Interviewer: What surface does this nanobody cover on Ribonuclease P protein component 1?

The target is: MSITPENLVRHELIGLRVEIKKSTNSSQVGLKGVVIDESYKTLKIEVKFGEKTIPKENVIFIFTIPNGTKVQVNGKVLLGRPEDRVKKKLARW

The starting nanobody is: QWQLVESGGGLVQAGGSLRLSCTASGFISIPNLMGWYRQTAGNEREWVAFINLYGIASYADSVKGRFTISRDNAKNTVYLQMNSLKPEDTAVYYCAALNRSEGREMHWGQGTPVTVSS

A model of the two together, with the target as the first chain:
């Protein structure tokens, strides 16, 4: 239930506040909103007006977790189907 | 099939409060994400607040600190407590739900008008 910086990459991302810090596509930098869907290689983000599909690869995301902490995540570590990503076991969690 | 039924909209003075409710029915399973959008005349719809199955809430910058979203999974109901209302909050508020078991598209209610007078 508790989401932390350490376990964020193993949690459901739908519903989390997100911002794009860096991207190989410079027009994406600074976009922010909420994650509304996820695929193997993409996140769909509801921005102020409409939605944007953002590749996970080559993007640095900032997620805001419930306690207000901002967590920077390299999108490469989010690659994979959501089902498989949340099932991964880490040595420490 | 599925329905999203909103209630609680109306007319309120600036600085006042309203509480919106939305009950989801007809879904195969509890929606993964529930929340609210709003739309003013002549503008695109914008998201306001969302809450997921785990109770994690996210807010648009324009409402953060003034609006609080909560959900009751047993009743498939989402609530939006709107405090310190401003005339700029005047809009039609739409309940929205996402259920990944029933496609990956956002589902919409019919909307409930909110008018904030100065």
């Amino acid at each position: 239930m508790s989401i932390t910086p350490e376990n964020l990459v193993r949690h459901e991302l739908i519903g989390l506040r997100v911002e794009i810090k860096k991207s190989t596509n410079s027009s994406q930098v600074g976009l922010k909103g909420v994650v509304i869907d996820e695929s193997y290689k993409t996140l769909k983000i509801e921005v102020k007006f409409g939605e944007k599909t953002i590749p996970k690869e080559n993007v640095i995301f900032i997620f805001t977790i419930p306690n207000g902490t901002k967590v920077q995540v390299n999108g490469k570590v989010l690659l994979g189907r959501p089902e498989d990503r949340v099932k991964k076991k880490l040595a420490r969690w | 099939q599925w329905q999203l039924v909103e209630s609680g909209g109306g007319l309120v003075q600036a600085g006042g409060s309203l509480r919106l409710s939305c009950t989801a029915s007809g879904f195969i399973s509890i929606p993964n994400l529930m929340g609210w959008y709003r739309q003013t005349a002549g503008n695109e719809r914008e998201w306001v607040a969302f809450i997921n199955l785990y109770g994690i809430a996210s807010y648009a910058d324009s409402v953060k600190g003034r609006f609080t979203i909560s959900r009751d999974n047993a009743k498939n109901t989402v609530y939006l407590q709107m405090n310190s209302l401003k005339p700029e909050d005047t809009a039609v508020y739409y309940c929205a739900a996402l259920n990944r078991s029933e496609g990956r598209e956002m589902h919409w209610g019919q909307g409930t008008p909110v008018t904030v007078s100065s």

Designer: Mostly strands and neighbouring loops. The target's I14, V34 and I36 form a hydrophobic patch, bordered by acidic E12, D37 and E46 and basic R17. All structures and binding effects here are computed estimates, untested by experiment. Numbering is sequential along each chain, not an antibody scheme.

Interviewer: What does S58E do in CDR2?

Designer: It comes out behind the start in the prediction. Serine hydrogen-bonds to the backbone of target G15 and R17. Glutamate instead forms a salt bridge with R17, while binder D61 loses its own, apparently a poor exchange.

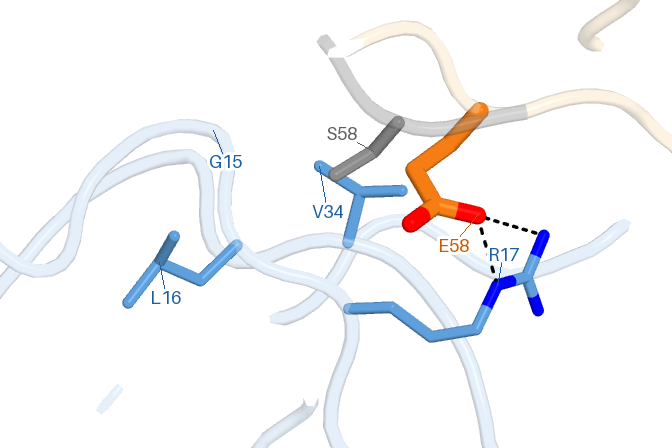
S58E near target G15 and R17, with the old side chain gray, the new orange and target residues blue. Dashes in these pictures mark polar contacts in a single prediction; only those that persist from model to model count as bonds in the text.

Interviewer: And S58E+Y59W?

Designer: That mutant falls far behind, with no reliable modelled pose. Binder Y59 bonds to target R17 through its backbone, which tryptophan could also do, so the contacts leave the size of the drop unexplained.

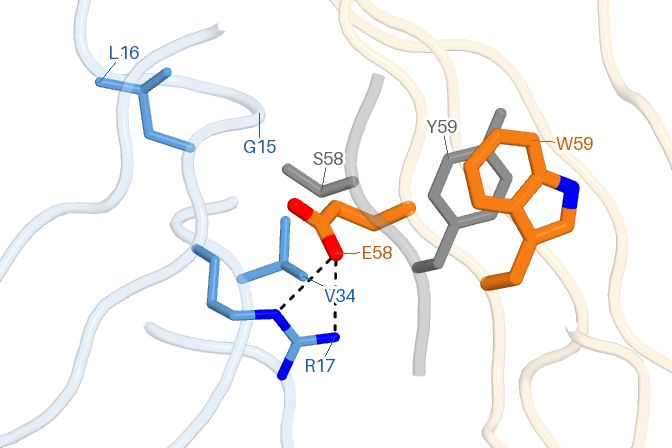
S58E+Y59W beside target G15, R17 and V34.

Interviewer: What about S58N+E102Y?

Designer: It comes out ahead in the prediction and becomes the best design so far. Asparagine keeps the hydrogen bond to target G15 and rests against R17. Position 102 in CDR3 has no steady contact before or after, while binder R100 moves its salt bridge from target E12 to D37. Neither edit can be credited alone.

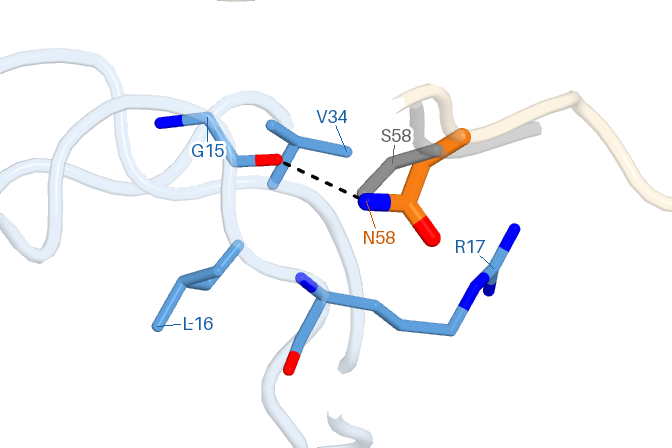
S58N beside target G15 and R17.

Interviewer: How does L33N fare in CDR1?

Designer: Far behind, without a dependable pose. Leucine lies against target I14 and I36, and a polar amide probably covers those hydrophobic side chains poorly.

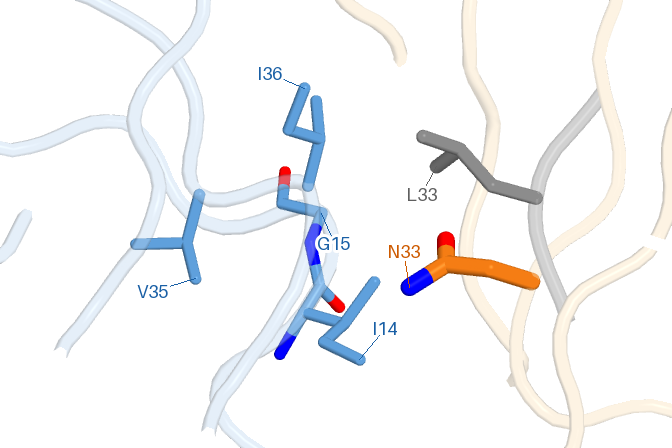
L33N near target I14 and I36.

Interviewer: And N52T+Y59T?

Designer: The prediction puts it behind. T52 touches target G15 but lacks asparagine's hydrogen bond to the I14 backbone, and binder Y54 leaves target E12. T59 keeps the backbone bond to target R17, so I suspect position 52, though the edits aren't separated.

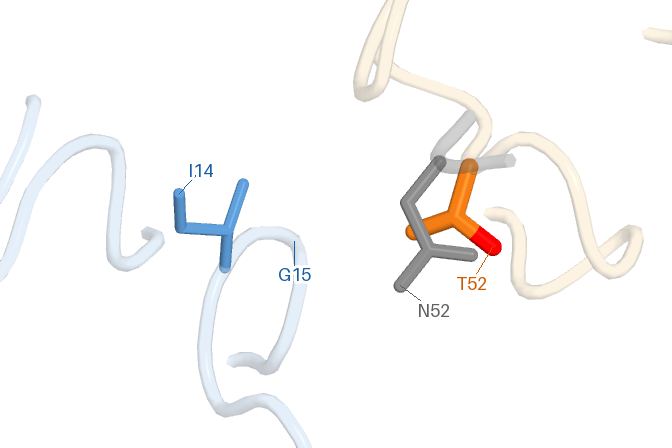
N52T beside target I14 and G15.

Interviewer: What happens with L98K in CDR3?

Designer: It comes out about level and isn't kept. Leucine touches target I14, whereas lysine lies along I36 and forms a salt bridge with D37. Gain and loss may cancel.

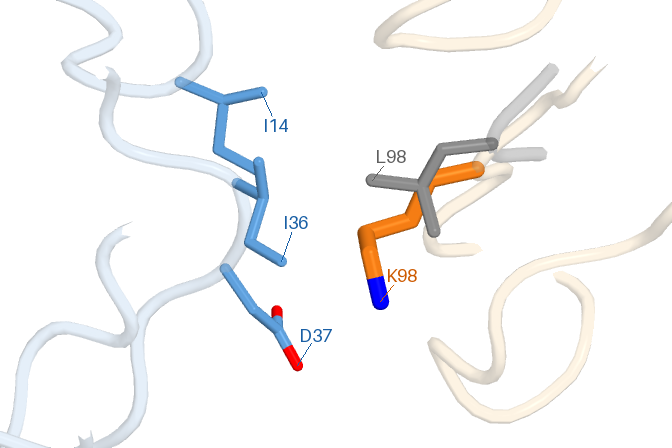
L98K among target I14, I36 and D37.

Interviewer: And N32I in CDR1?

Designer: This mutant comes out ahead in the prediction, so the edit is carried forward. Asparagine has no steady contact, while isoleucine reaches target I14, plausibly burying more of the hydrophobic patch. Binder R100 also switches from target D37 back to E12.

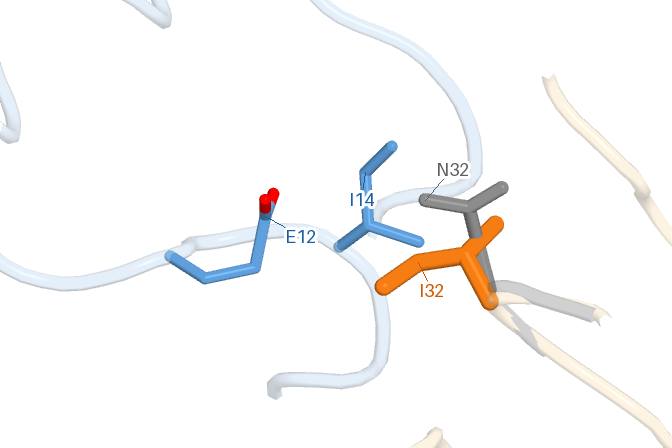
N32I near target E12 and I14.

Interviewer: What does L98K do on that background?

Designer: Here it comes out ahead and joins the best design so far. Lysine again trades target I14 for I36 and D37. Binder Y102 now engages target E12, although binder R100 and R104 lose their salt bridges. Perhaps I32 covering target I14 frees position 98 to leave it: an edit's value can depend on its neighbours.

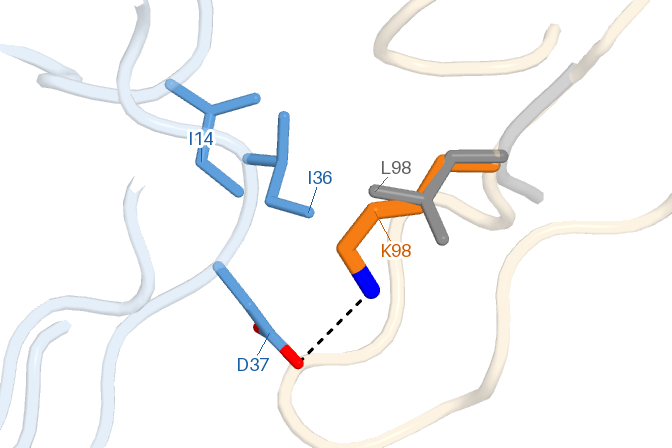
L98K with target I14, I36 and D37.

Interviewer: How about I56V+R104K?

Designer: The prediction is essentially unchanged, and neither edit stays. Valine contacts target L16 and P66 as isoleucine does, and either basic residue at 104 only grazes target D37.

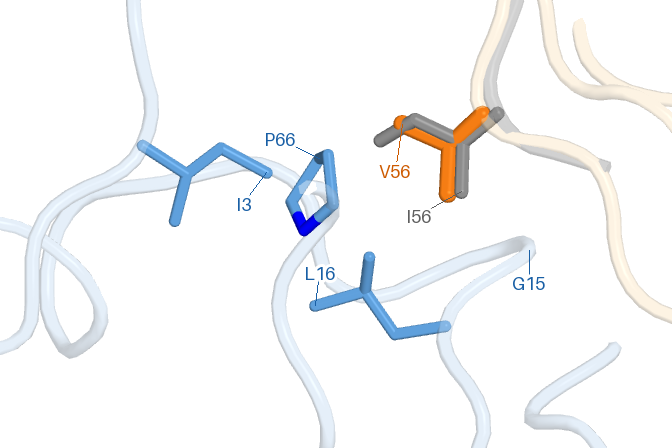
I56V beside target L16 and P66.

Interviewer: And N52M?

Designer: It lands far behind. Methionine touches target I14 and G15 but cannot replace asparagine's hydrogen bond to the backbone. Binder Y54, I56 and N58 also lose contacts, suggesting that the longer side chain displaces CDR2.

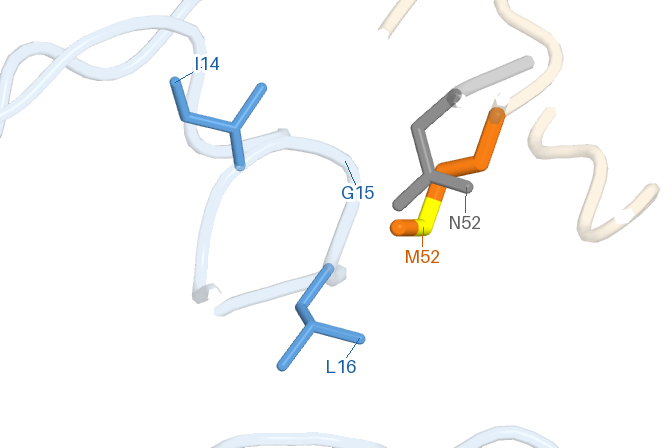
N52M near target I14, G15 and L16.

Interviewer: What of F50I+N52W?

Designer: Far behind in the prediction, with no convincing placement. The edits remove both the ring against target V34, I36 and E46 and the amide bonded to the I14 backbone. Either could be responsible.

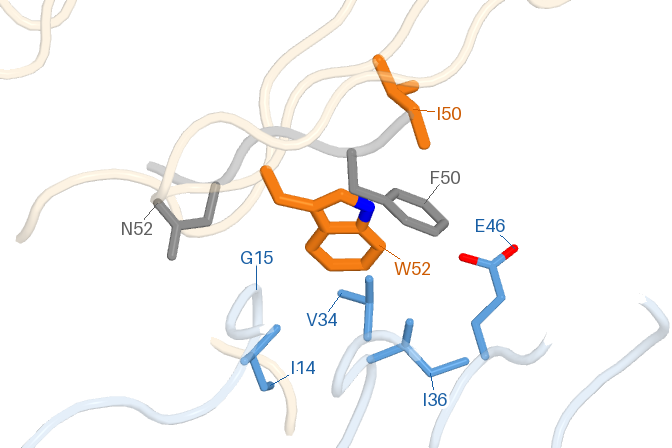
F50I+N52W among target I14, V34, I36 and E46.

Interviewer: And L33E?

Designer: That also comes out far behind, and its pose is uncertain. Replacing leucine against target I14 and I36 would probably bury a charge on a nonpolar surface.

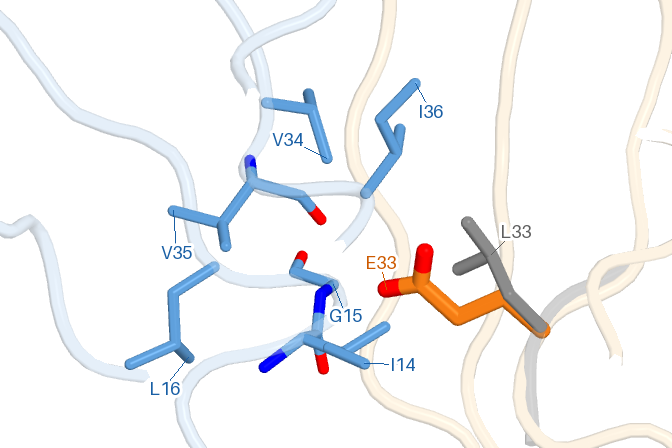
L33E, laid onto the earlier design's pose, near target I14 and I36.

Interviewer: What does Y102E do?

Designer: It comes out behind. Tyrosine hydrogen-bonds to target E12 and lies against I14, E38, P82 and E83. Glutamate gives that up and brings a negative charge near E83, which likely repels it. So the tyrosine does contribute on this background.

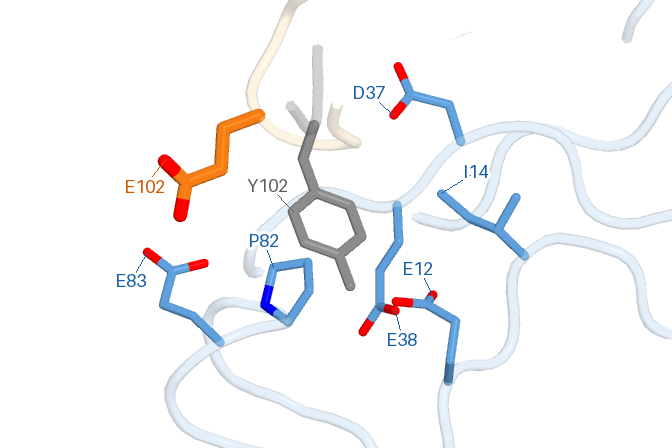
Y102E among target E12, E38, P82 and E83.

Interviewer: And F50R+Y102I?

Designer: The prediction places it far behind, without a trustworthy pose. Both rings lose their places at the interface, and arginine would put charge against target V34 and I36. Their shares of the loss can't be separated.

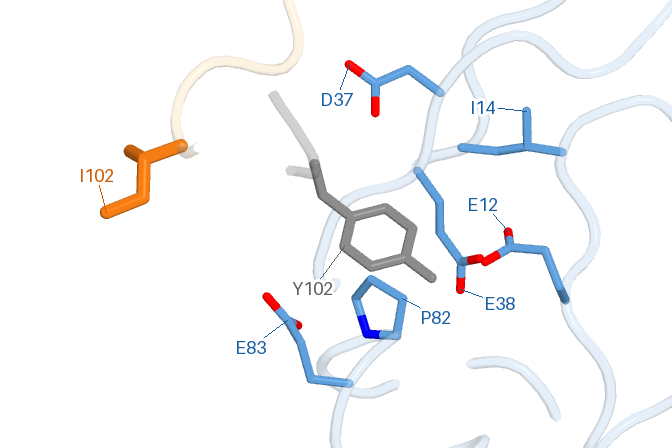
Y102I, laid onto the earlier design's pose, near target E12, P82 and E83.

Interviewer: How does F50Y fare?

Designer: It falls behind. The ring keeps its contacts with target V34, I36 and E46, and tyrosine adds a hydrogen bond to E46. The contacts don't explain the loss, though stripping water from the hydroxyl may cost more than the bond returns.

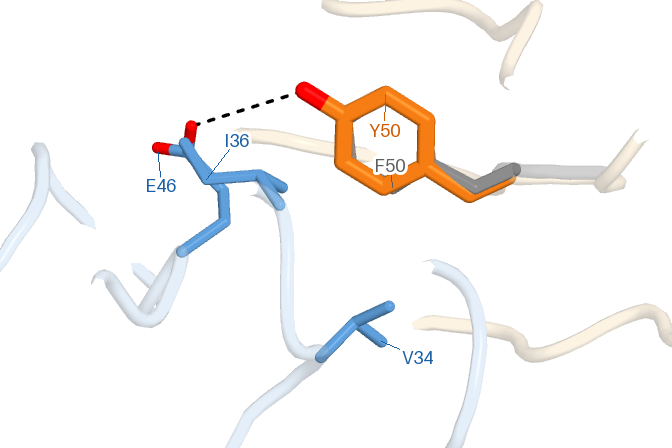
F50Y beside target V34, I36 and E46.

Interviewer: And L33N on the best design so far?

Designer: Again far behind, with no settled pose. The additions of I32 and K98 apparently cannot make up for losing leucine against target I14 and I36.

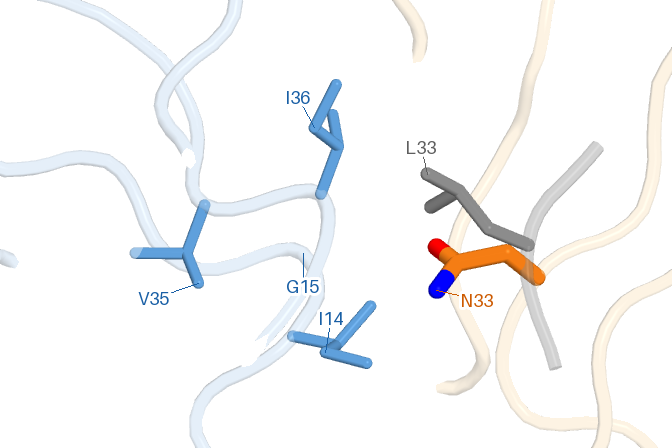
L33N beside target I14 and I36.

Interviewer: What about K98F?

Designer: This mutant comes out far behind in the prediction. Phenylalanine touches target I14 and D37 but forfeits lysine's salt bridge and its contact with I36. Binder Y102 also lets go of target E12 and I14. Renewed salt bridges from binder R100 and R104 seem not to compensate.

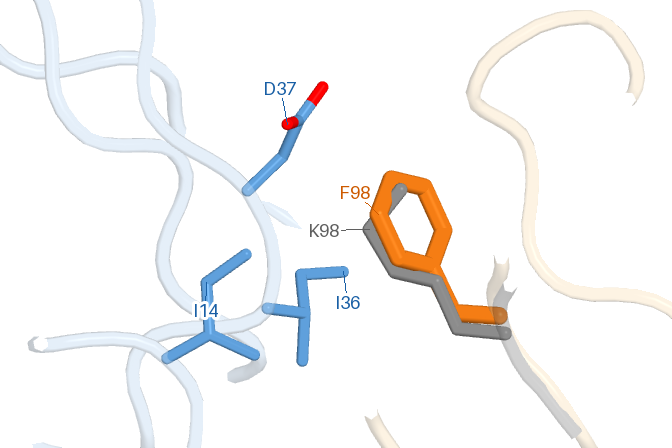
K98F among target I14, I36 and D37.

Interviewer: And G103T?

Designer: It comes out behind. Glycine's backbone hydrogen-bonds to target D37. Threonine makes no lasting contact, and binder Y102 leaves target E38. The loop may need a bend that glycine adopts more easily.

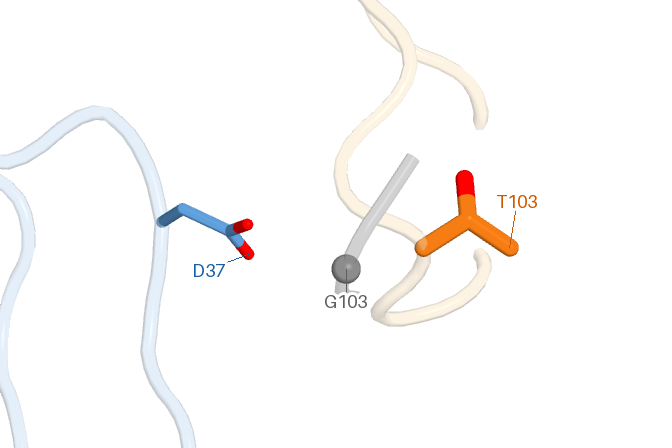
G103T near target D37.

Interviewer: What happens with K98Y?

Designer: The prediction has it behind. As with phenylalanine, the ring moves onto target I14, lysine's salt bridge goes, and binder Y102 loses target E12 and I14. Tyrosine does hydrogen-bond to target D37, which may explain the smaller drop.

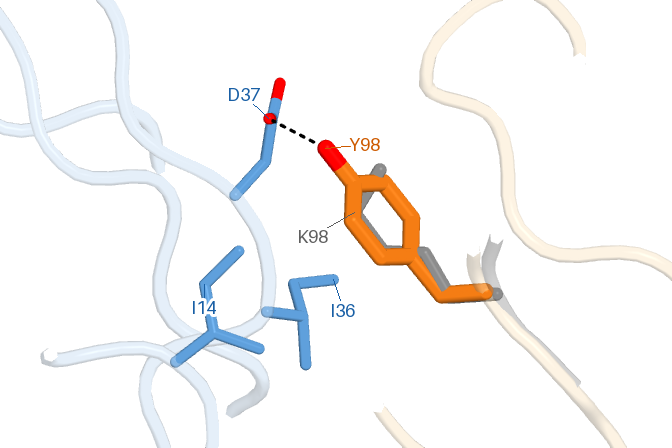
K98Y among target I14, I36 and D37.

Interviewer: Which design is best overall?

Designer: The one carrying N32I+S58N+L98K+E102Y. It comes out far ahead of the start in the prediction, with a confidently modelled interface.

Its sequence is: QWQLVESGGGLVQAGGSLRLSCTASGFISIPILMGWYRQTAGNEREWVAFINLYGIANYADSVKGRFTISRDNAKNTVYLQMNSLKPEDTAVYYCAAKNRSYGREMHWGQGTPVTVSS

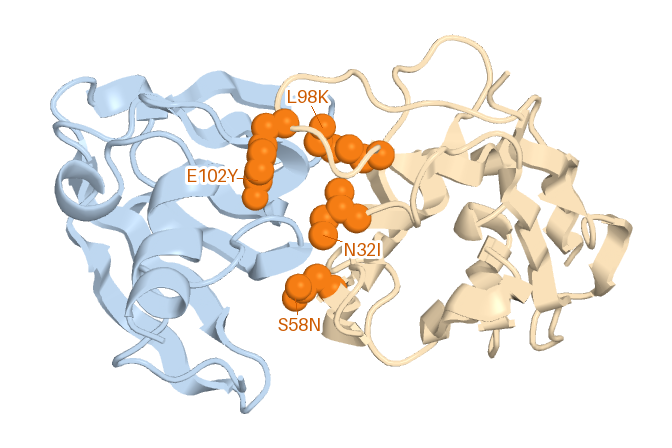
The final complex, with the target pale blue, the binder pale orange and side chains that differ from the start as orange spheres.

Interviewer: So what does this target want from a binder?

Designer: The predictions favor hydrophobic cover for target I14, V34 and I36, supplied by binder I32, L33, W47, F50 and M106. Beside that, they favor compact polar side chains, N52 and N58, bonding to the target's backbone, while framework Y37 bonds to target E46. Along the acidic edge they favor lysine at 98 and glycine at 103 for target D37, and tyrosine at 102 for target E12, with the lysine paying off once I32 is present.

They disfavor polar or charged residues at 33, an added hydroxyl at 50, bulk at 52, glutamate at 58 or 102, and aromatic rings at 98. A new salt bridge or hydrogen bond has to be weighed against what it displaces.